The site on this target, a Trm112 family protein from Pseudomonadota, asks a binder to cover greasy side chains while accommodating the polar groups among them. Much of it is loop, where isoleucines, leucines and prolines lie beside backbone groups and charged residues, so shape and polarity have to be matched together.

The target sequence is MSIDKNIIDIVCCPVTRLPMELMPKQKLHELNKFIKDSELVNRDGTVLVDELHEALITRDGKFAYPIENGIPILLEGHGIALSQLESA

The starting design, a 92-residue minibinder, is SNEEEESFEERIFELFYKQEEELTPVQRKAFDRFQERIDEIVEEYGVDESEEIIIILFKAATVIQNVDNEEKLEEFLDKQVEQFKEKVKENQ

Structure prediction before any mutation:
Amino acid sequence: MSIDKNIIDIVCCPVTRLPMELMPKQKLHELNKFIKDSELVNRDGTVLVDELHEALITRDGKFAYPIENGIPILLEGHGIALSQLESA
Amino acid sequence: SNEEEESFEERIFELFYKQEEELTPVQRKAFDRFQERIDEIVEEYGVDESEEIIIILFKAATVIQNVDNEEKLEEFLDKQVEQFKEKVKENQ
């Protein structure tokens, strides 16, 4: 299912209020590797178990939100801090 | 360990109610107005697609809570009503 691009242009991050963009496929693939290894948690502390087909990313690249059935899940607790991908 | 997965319908329904619950009184007024417009179309054309209705209501609530420009919000909601009406008419 694809997101209505009109939504992307008018919504902002519920936490930072930054504008957002569709997450590029390469970044999404990287995120999904962490999900597959059970190493990614959202702000609610829930470990993500299902790979994402689409996501939004804040313009500064620091937060992401899942898109489900063409709807971005813009709930603060469902936000994903992308610093988790910079582990080491 | 395995974790229980929610069904699609259960997940969308729960997410919709979480989003709706966080609306401020001003946002709820806009949402209720939008819902009335959708309900009028459903009554006029006899729509049977309860999932499609929930999806458009969830989309509206999501945008209402996360948009920061009232003019853009009104334009978006008007477009959603028109697009829904056209889709319903095509399905007749």
């Amino acid at each position: 299912m694809s997101i209505d691009k009109n939504i992307i242009d008018i919504v902002c991050c519920p936490v930072t209020r930054l504008p957002m963009e569709l997450m590029p496929k390469q970044k999404l693939h990287e995120l999904n590797k962490f999900i597959k290894d059970s190493e990614l948690v959202n702000r609610d502390g829930t470990v993500l178990v299902d790979e994402l087909h689409e996501a939004l990313i804040t313009r500064d690249g620091k937060f992401a939100y899942p898109i489900e059935n063409g709807i971005p899940i813009l709930l603060e607790g469902h936000g994903i801090a992308l610093s988790q991908l910079e582990s080491a | 360990s395995n974790e229980e997965e929610e069904s699609f319908e259960e997940r969308i329904f729960e997410l919709f109610y979480k989003q709706e619950e966080e609306l401020t009184p001003v946002q709820r007024k806009a949402f209720d107005r939008f819902q009335e417009r959708i309900d009028e179309i459903v009554e006029e054309y006899g729509v049977d697609e309860s999932e499609e209705i929930i999806i458009i209501l969830f989309k509206a609530a999501t945008v209402i809570q996360n948009v920061d420009n009232e003019e853009k919000l009104e334009e978006f909601l008007d477009k959603q009503v028109e697009q829904f009406k056209e889709k319903v008419k095509e399905n007749q």

All structures and outcomes here are computed predictions, and none has been tested by experiment.

At the start, the binder's first helix lies along target E68, N69, I73, L75 and H78. Its third helix meets target I7, I10, V11, I71, I73 and L74, and its fourth helix also rests on target I7 and I10. Each candidate is made from the running best, and every substitution is in the binder.

Under E22L, the predicted affinity of the binder moves upward. This first-helix position only grazes target L75, as either glutamate or leucine. Removing a charge beside a hydrophobic residue may help, but the local contacts do not explain the gain. Elsewhere, binder D68 picks up a salt bridge to target R17, and binder R11 stops packing against target E68. E22L is carried forward.

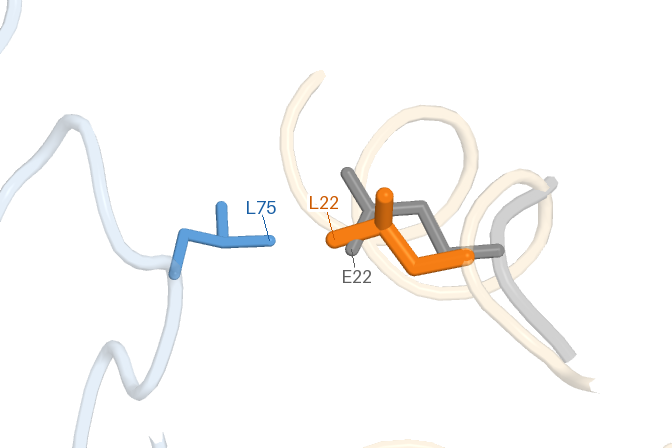
E22L beside target L75, with the old side chain in gray, the new one in orange and the target's residues in blue. Throughout, dashed lines are the polar contacts of just the one model drawn; only those that persist from model to model count as bonds in the text.

The next candidate pairs L15K with D68R, and the predicted effect on binding is favorable. In the first helix, K15 keeps the leucine's contact with target I73, adds H78 and forms a salt bridge with target E68. Lysine suits such a border, with a hydrocarbon stem for packing and a charged tip.

In the loop after the third helix, binder position 68 gives up its salt bridge to target R17. The arginine instead hydrogen-bonds to the backbone of target D9, lies against V11 and C12, and makes a main-chain hydrogen bond with I10, although it comes close to the like charge of target R59. Either substitution could account for the gain, and both are kept.

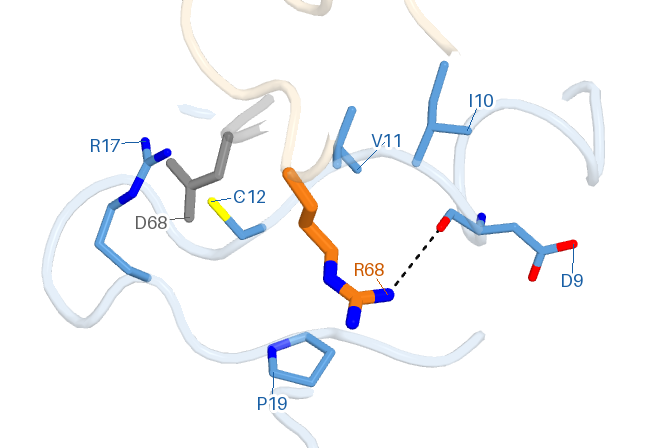
D68R with target D9, I10, V11, C12, R17 and P19.

The thing to know about K18E is that it leaves the predicted interaction with the target essentially alone. Both side chains rest on target L75 from the first helix. The glutamate adds a hydrogen bond to target H78 but also approaches the negative charge of target D44, and these effects may cancel. The running best keeps K18.

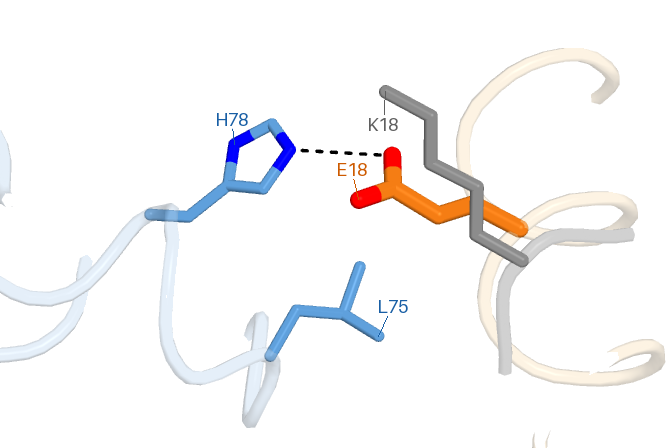
K18E with target L75 and H78.

Between the running best and a candidate carrying T62I and Q83K, the better predicted binder is the running best. Position 62, in the third helix, packs against target P72 and L74 as either threonine or isoleucine, so the extra bulk finds no new partner. In the fourth helix, Q83 has no lasting target contact, whereas K83 forms a salt bridge with target D4. That bridge is not enough to make the pair worthwhile, and the contacts do not show which substitution is costly. Both are dropped.

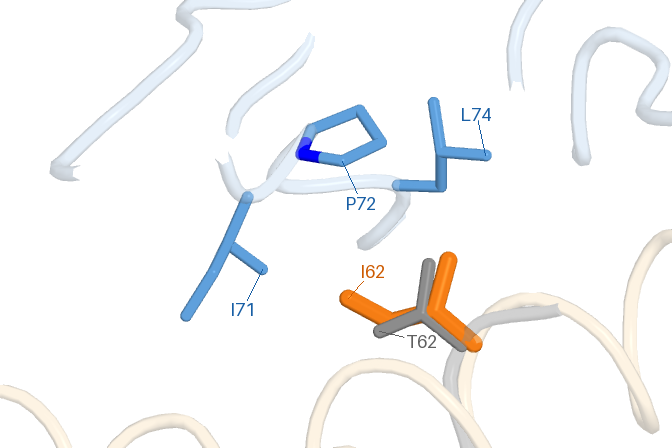
T62I with target I71, P72 and L74.

With R11N and K59I, the predicted affinity stays about where it was. Binder R11 only brushes target E68, and asparagine loses steady contact altogether. At position 59 in the third helix, isoleucine covers target I7 and I71 just as the lysine's stem does, while binder F8 comes away from target N69. A gain at one position could be masking a loss at the other, and neither substitution is kept.

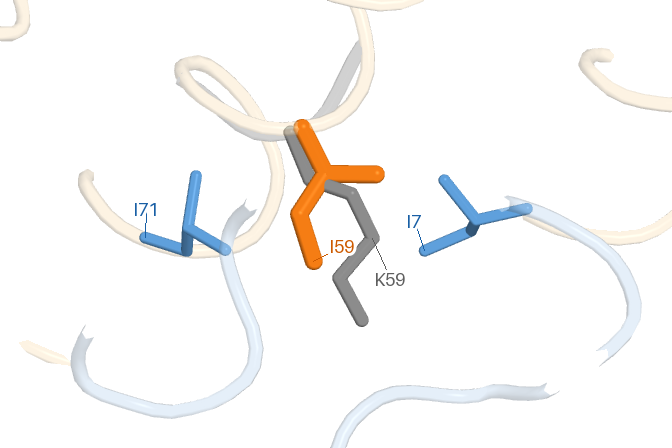
K59I with target I7 and I71.

Under I12L, the modelled affinity hardly moves. This first-helix isoleucine sits at the fringe of the interface, just reaching target E68 and N69, and leucine makes no consistent contact at all. There seems to be little to lose here, and I12 stays.

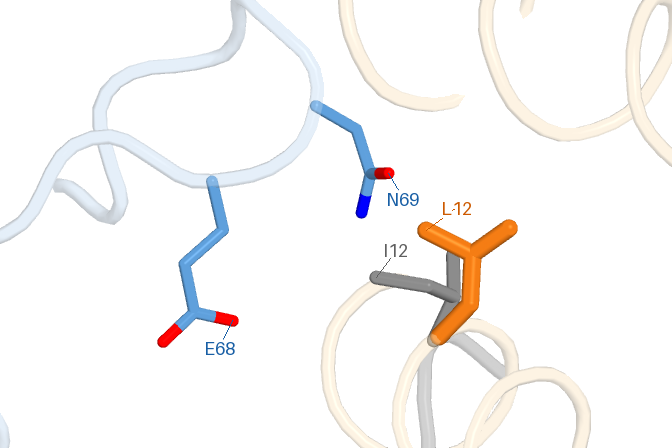
I12L near target E68 and N69.

For N66E, the predicted effect on binding is unfavorable. At the end of the third helix, N66 packs against target V11 and L74 and makes a main-chain hydrogen bond with C12. Glutamate preserves all of this, reaches target P14 and adds a salt bridge to R17, so the contacts alone would suggest a gain. One possible explanation is that stripping water from a carboxylate in these largely hydrophobic surroundings costs more than the bridge returns. N66 is retained.

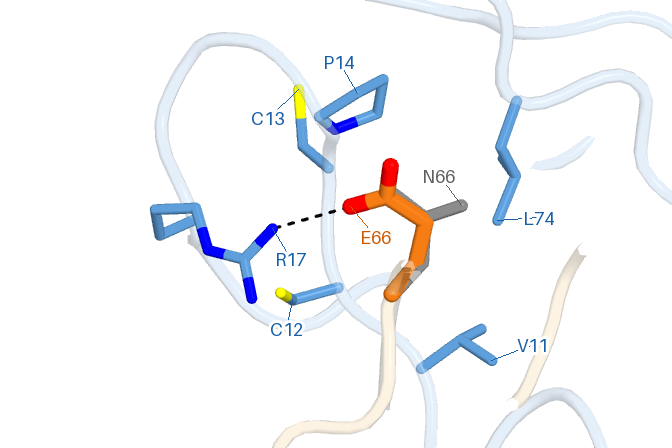
N66E with target V11, C12, C13, P14, R17 and L74.

Taken together, E10K and K59L strengthen the predicted interaction with the target. Position 10, in the binder's first helix, has no steady target contact with either charge. L59 stays on target I71 but lets go of I7, and binder V63 loses target I10. Meanwhile binder R68 gains hydrogen bonds to the backbone of target I8 and V11 and packs against D9.

Leucine may suit the hydrophobic surface better than lysine, yet the earlier candidate with isoleucine here brought no gain, so hydrophobicity alone is not an established explanation. E10K could also be acting indirectly. Both substitutions join the running best.

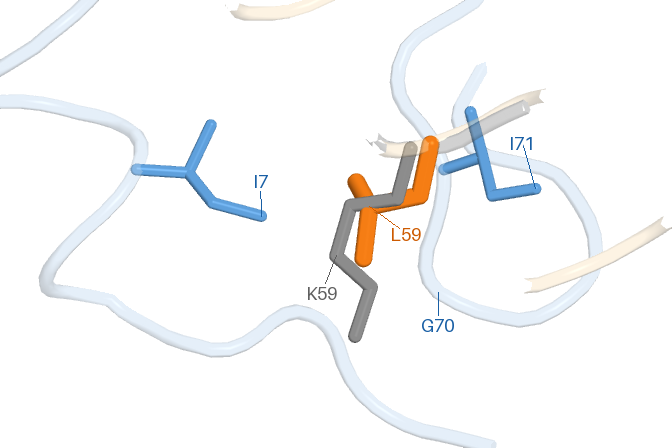
K59L with target I7, G70 and I71.

Set against a candidate with E40K and T62I, the running best is by far the better predicted binder. Position 40, in the second helix, makes no stable contact before or after, and I62 again meets the same target P72 and L74 as threonine. Although binder L59 regains target I7, V63 loses it, and binder R68 loses both its hydrogen bond to the target I8 backbone and its packing on D9.

T62I has now appeared in two weaker candidates, which suggests that isoleucine crowds this spot or that the threonine hydroxyl matters. It has not been tried alone, however, so the blame remains uncertain. The pair is discarded.

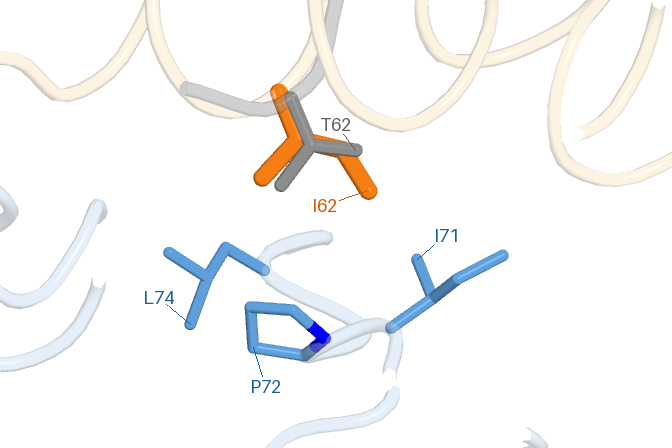
T62I alongside target I71, P72 and L74.

With V67S, the computed affinity is roughly unchanged. This loop residue hydrogen-bonds to target R17 through its backbone, which serine can do as well as valine. Binder N69 loses its main-chain bond to target I10, and binder K72 leaves target D9, without evident cost. The running best keeps V67.

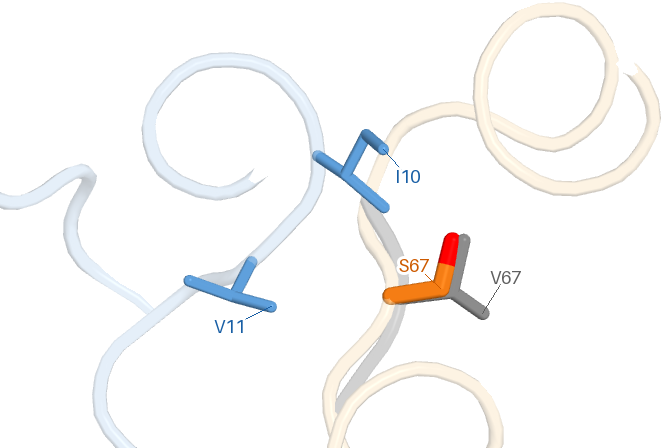
V67S near target I10 and V11.

Under F58L, the predicted affinity drops sharply. From the third helix, the phenylalanine ring spans target I71 and I73, whereas leucine reaches only I71. The first helix rearranges its contacts too. Binder K15 loses its salt bridge to target E68 and its packing on I73, and binder F8 moves from target N69 to E68. New contacts from binder E9 to target N69 and from binder F16 to target L75 do not compensate. The ring probably both covers the hydrophobic patch and helps seat the neighboring helix, and F58 stays.

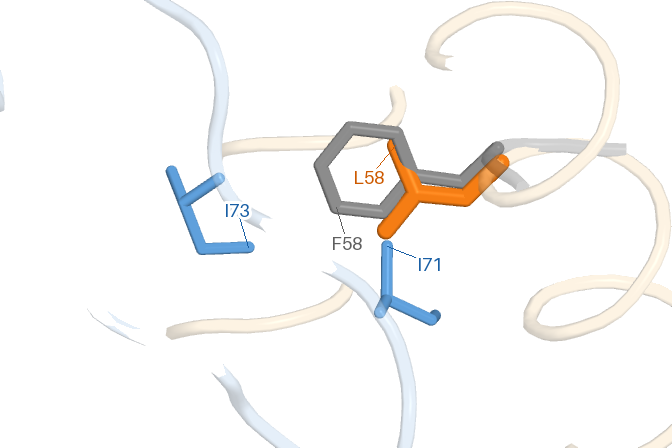
F58L with target I71 and I73.

The combination of I12L and L59F has an unfavorable predicted effect on binding. Position 12 remains marginal, grazing target I71 in place of N69. F59 extends the leucine's contact with target I71 to I7 and P72, but the fourth helix loses ground, as binder K72, L73 and F76 come off target D9, I10 and D4, respectively. Since I12L alone was neutral in an earlier background, the likelier cause is the bulky ring, perhaps wedging that helix away. Neither substitution is adopted.

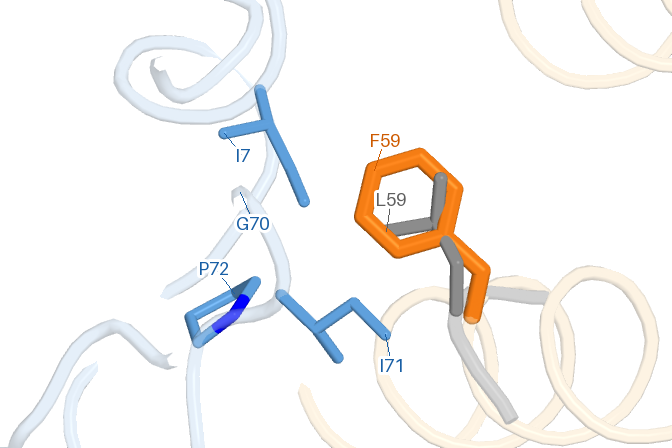
L59F with target I7, G70, I71 and P72.

V63A leaves the modelled interaction with the target much as it was. This third-helix valine touches target I7 and V11, and alanine keeps only I7. Binder L59 now reaches target I7 as well, and binder Q80 hydrogen-bonds to target D4, while binder K72 leaves D9 on the target. These adjustments may make up for the smaller side chain. V63 remains.

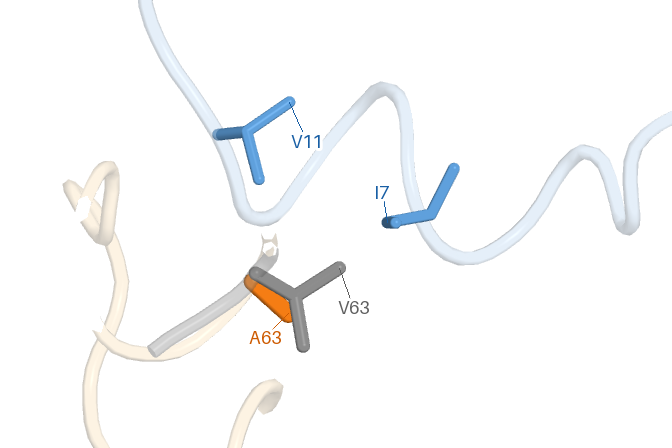
V63A with target I7 and V11.

Of the running best and the variant with L59G and K79I, the running best is predicted to bind much more strongly. Glycine has no side chain to lay on target I71 and only skims I71, P72 and I73. In the fourth helix, position 79 goes from grazing target N6 to packing against I7.

The whole pose shifts. Binder I56 meets target N69, binder F58 reaches target L75, and binder T62 hydrogen-bonds to the target P72 backbone. Binder F8, however, loses target N69, and binder K15 loses target E68 and I73. Glycine plausibly leaves a cavity and loosens the helix, though its effect cannot be separated from that of K79I. Both are set aside.

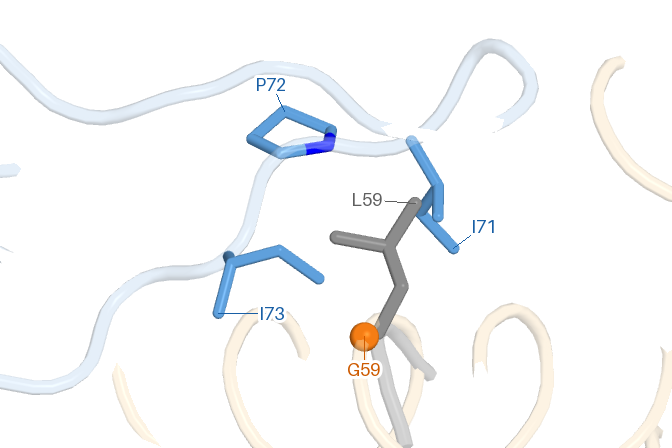
L59G with target I71, P72 and I73, the old binder laid onto the new pose.

With N66H and R68K, the predicted affinity falls. H66 keeps the asparagine's main-chain bond to target C12 and its packing on L74, and adds contact with P14 and a hydrogen bond to the L74 backbone. K68 still lies along target V11, C12 and P19, keeps the main-chain bond to I10 and avoids the close approach to target R59, but it lacks the arginine's hydrogen bonds to the I8 and V11 backbone. Binder V67 and N69 also lose their backbone bonds to the target.

Arginine's broad guanidinium can engage several carbonyls in a geometry that lysine cannot copy. That is an attractive explanation, although histidine may share the cost. The running best is unchanged.

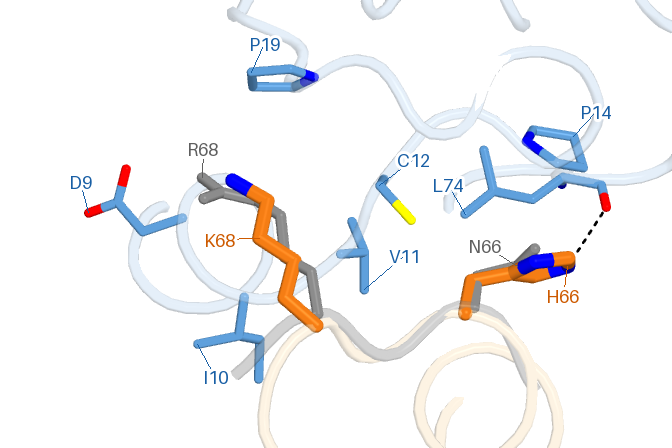
R68K and N66H with target D9, I10, V11, C12, P14, P19 and L74.

Under I55K and N66M, the predicted affinity shows no real change. In the third helix, K55 packs against target N69 and I71, which isoleucine only skirts. M66 keeps the asparagine's contacts with target C12 and L74 and adds packing on V11, C12 and P14. Binder T62 loses target P72, however, and binder V67 loses its bond to target R17. Position 66 appears able to hold a longer neutral side chain, consistent with charge being the difficulty for glutamate. Neither substitution is carried forward.

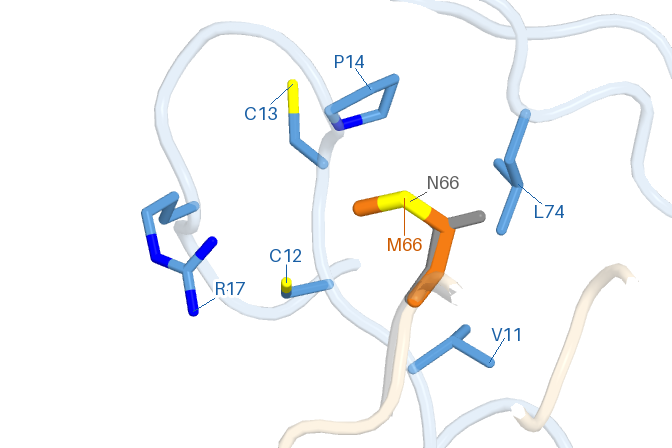
N66M with target V11, C12, C13, P14, R17 and L74.

The best design overall carries E10K, L15K, E22L, K59L and D68R. It is predicted to bind far better than the starting design, and its interface is modelled with confidence.

Its sequence is SNEEEESFEKRIFEKFYKQEELLTPVQRKAFDRFQERIDEIVEEYGVDESEEIIIILFLAATVIQNVRNEEKLEEFLDKQVEQFKEKVKENQ

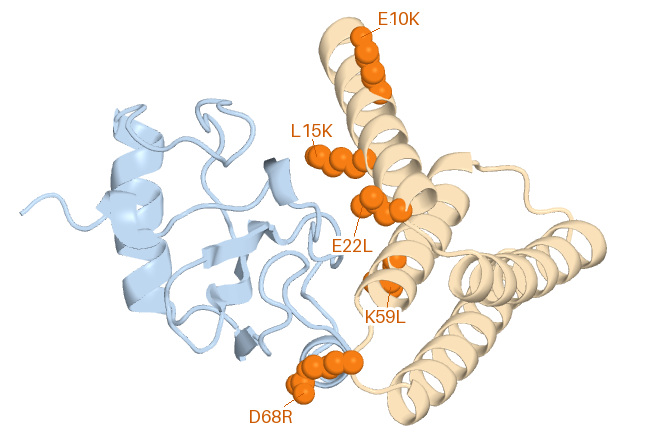
The final complex, with the target in pale blue, the binder in pale orange and the side chains that differ from the start as orange spheres.

For this target, the predictions favor a closely fitted hydrophobic center with polar anchors on either side. The clearest preference is for the ring of binder F58 across target I71 and I73. Beside it, they favor a medium-sized aliphatic residue such as L59 on target I71 and the small T62 against target P72 and L74. On one flank, binder K15 packs on target I73 while pairing with E68. On the other, binder R68 and its neighbors hydrogen-bond to the target backbone from I8 to C12, with a neutral side chain preferred at binder position 66 and the fourth helix covering target I7 and I10. Several of these preferences rest on paired substitutions and are correspondingly less certain.

Binder positions 12, 18, 63 and 67 tolerate the replacements tried. The predictions argue against leucine at binder position 58 and glutamate at 66 and, more tentatively, against glycine or phenylalanine at 59, isoleucine at 62 and lysine at 68. An added salt bridge or a broader local contact does not by itself improve predicted binding, so each substitution is best judged by what happens to the rest of the interface as well.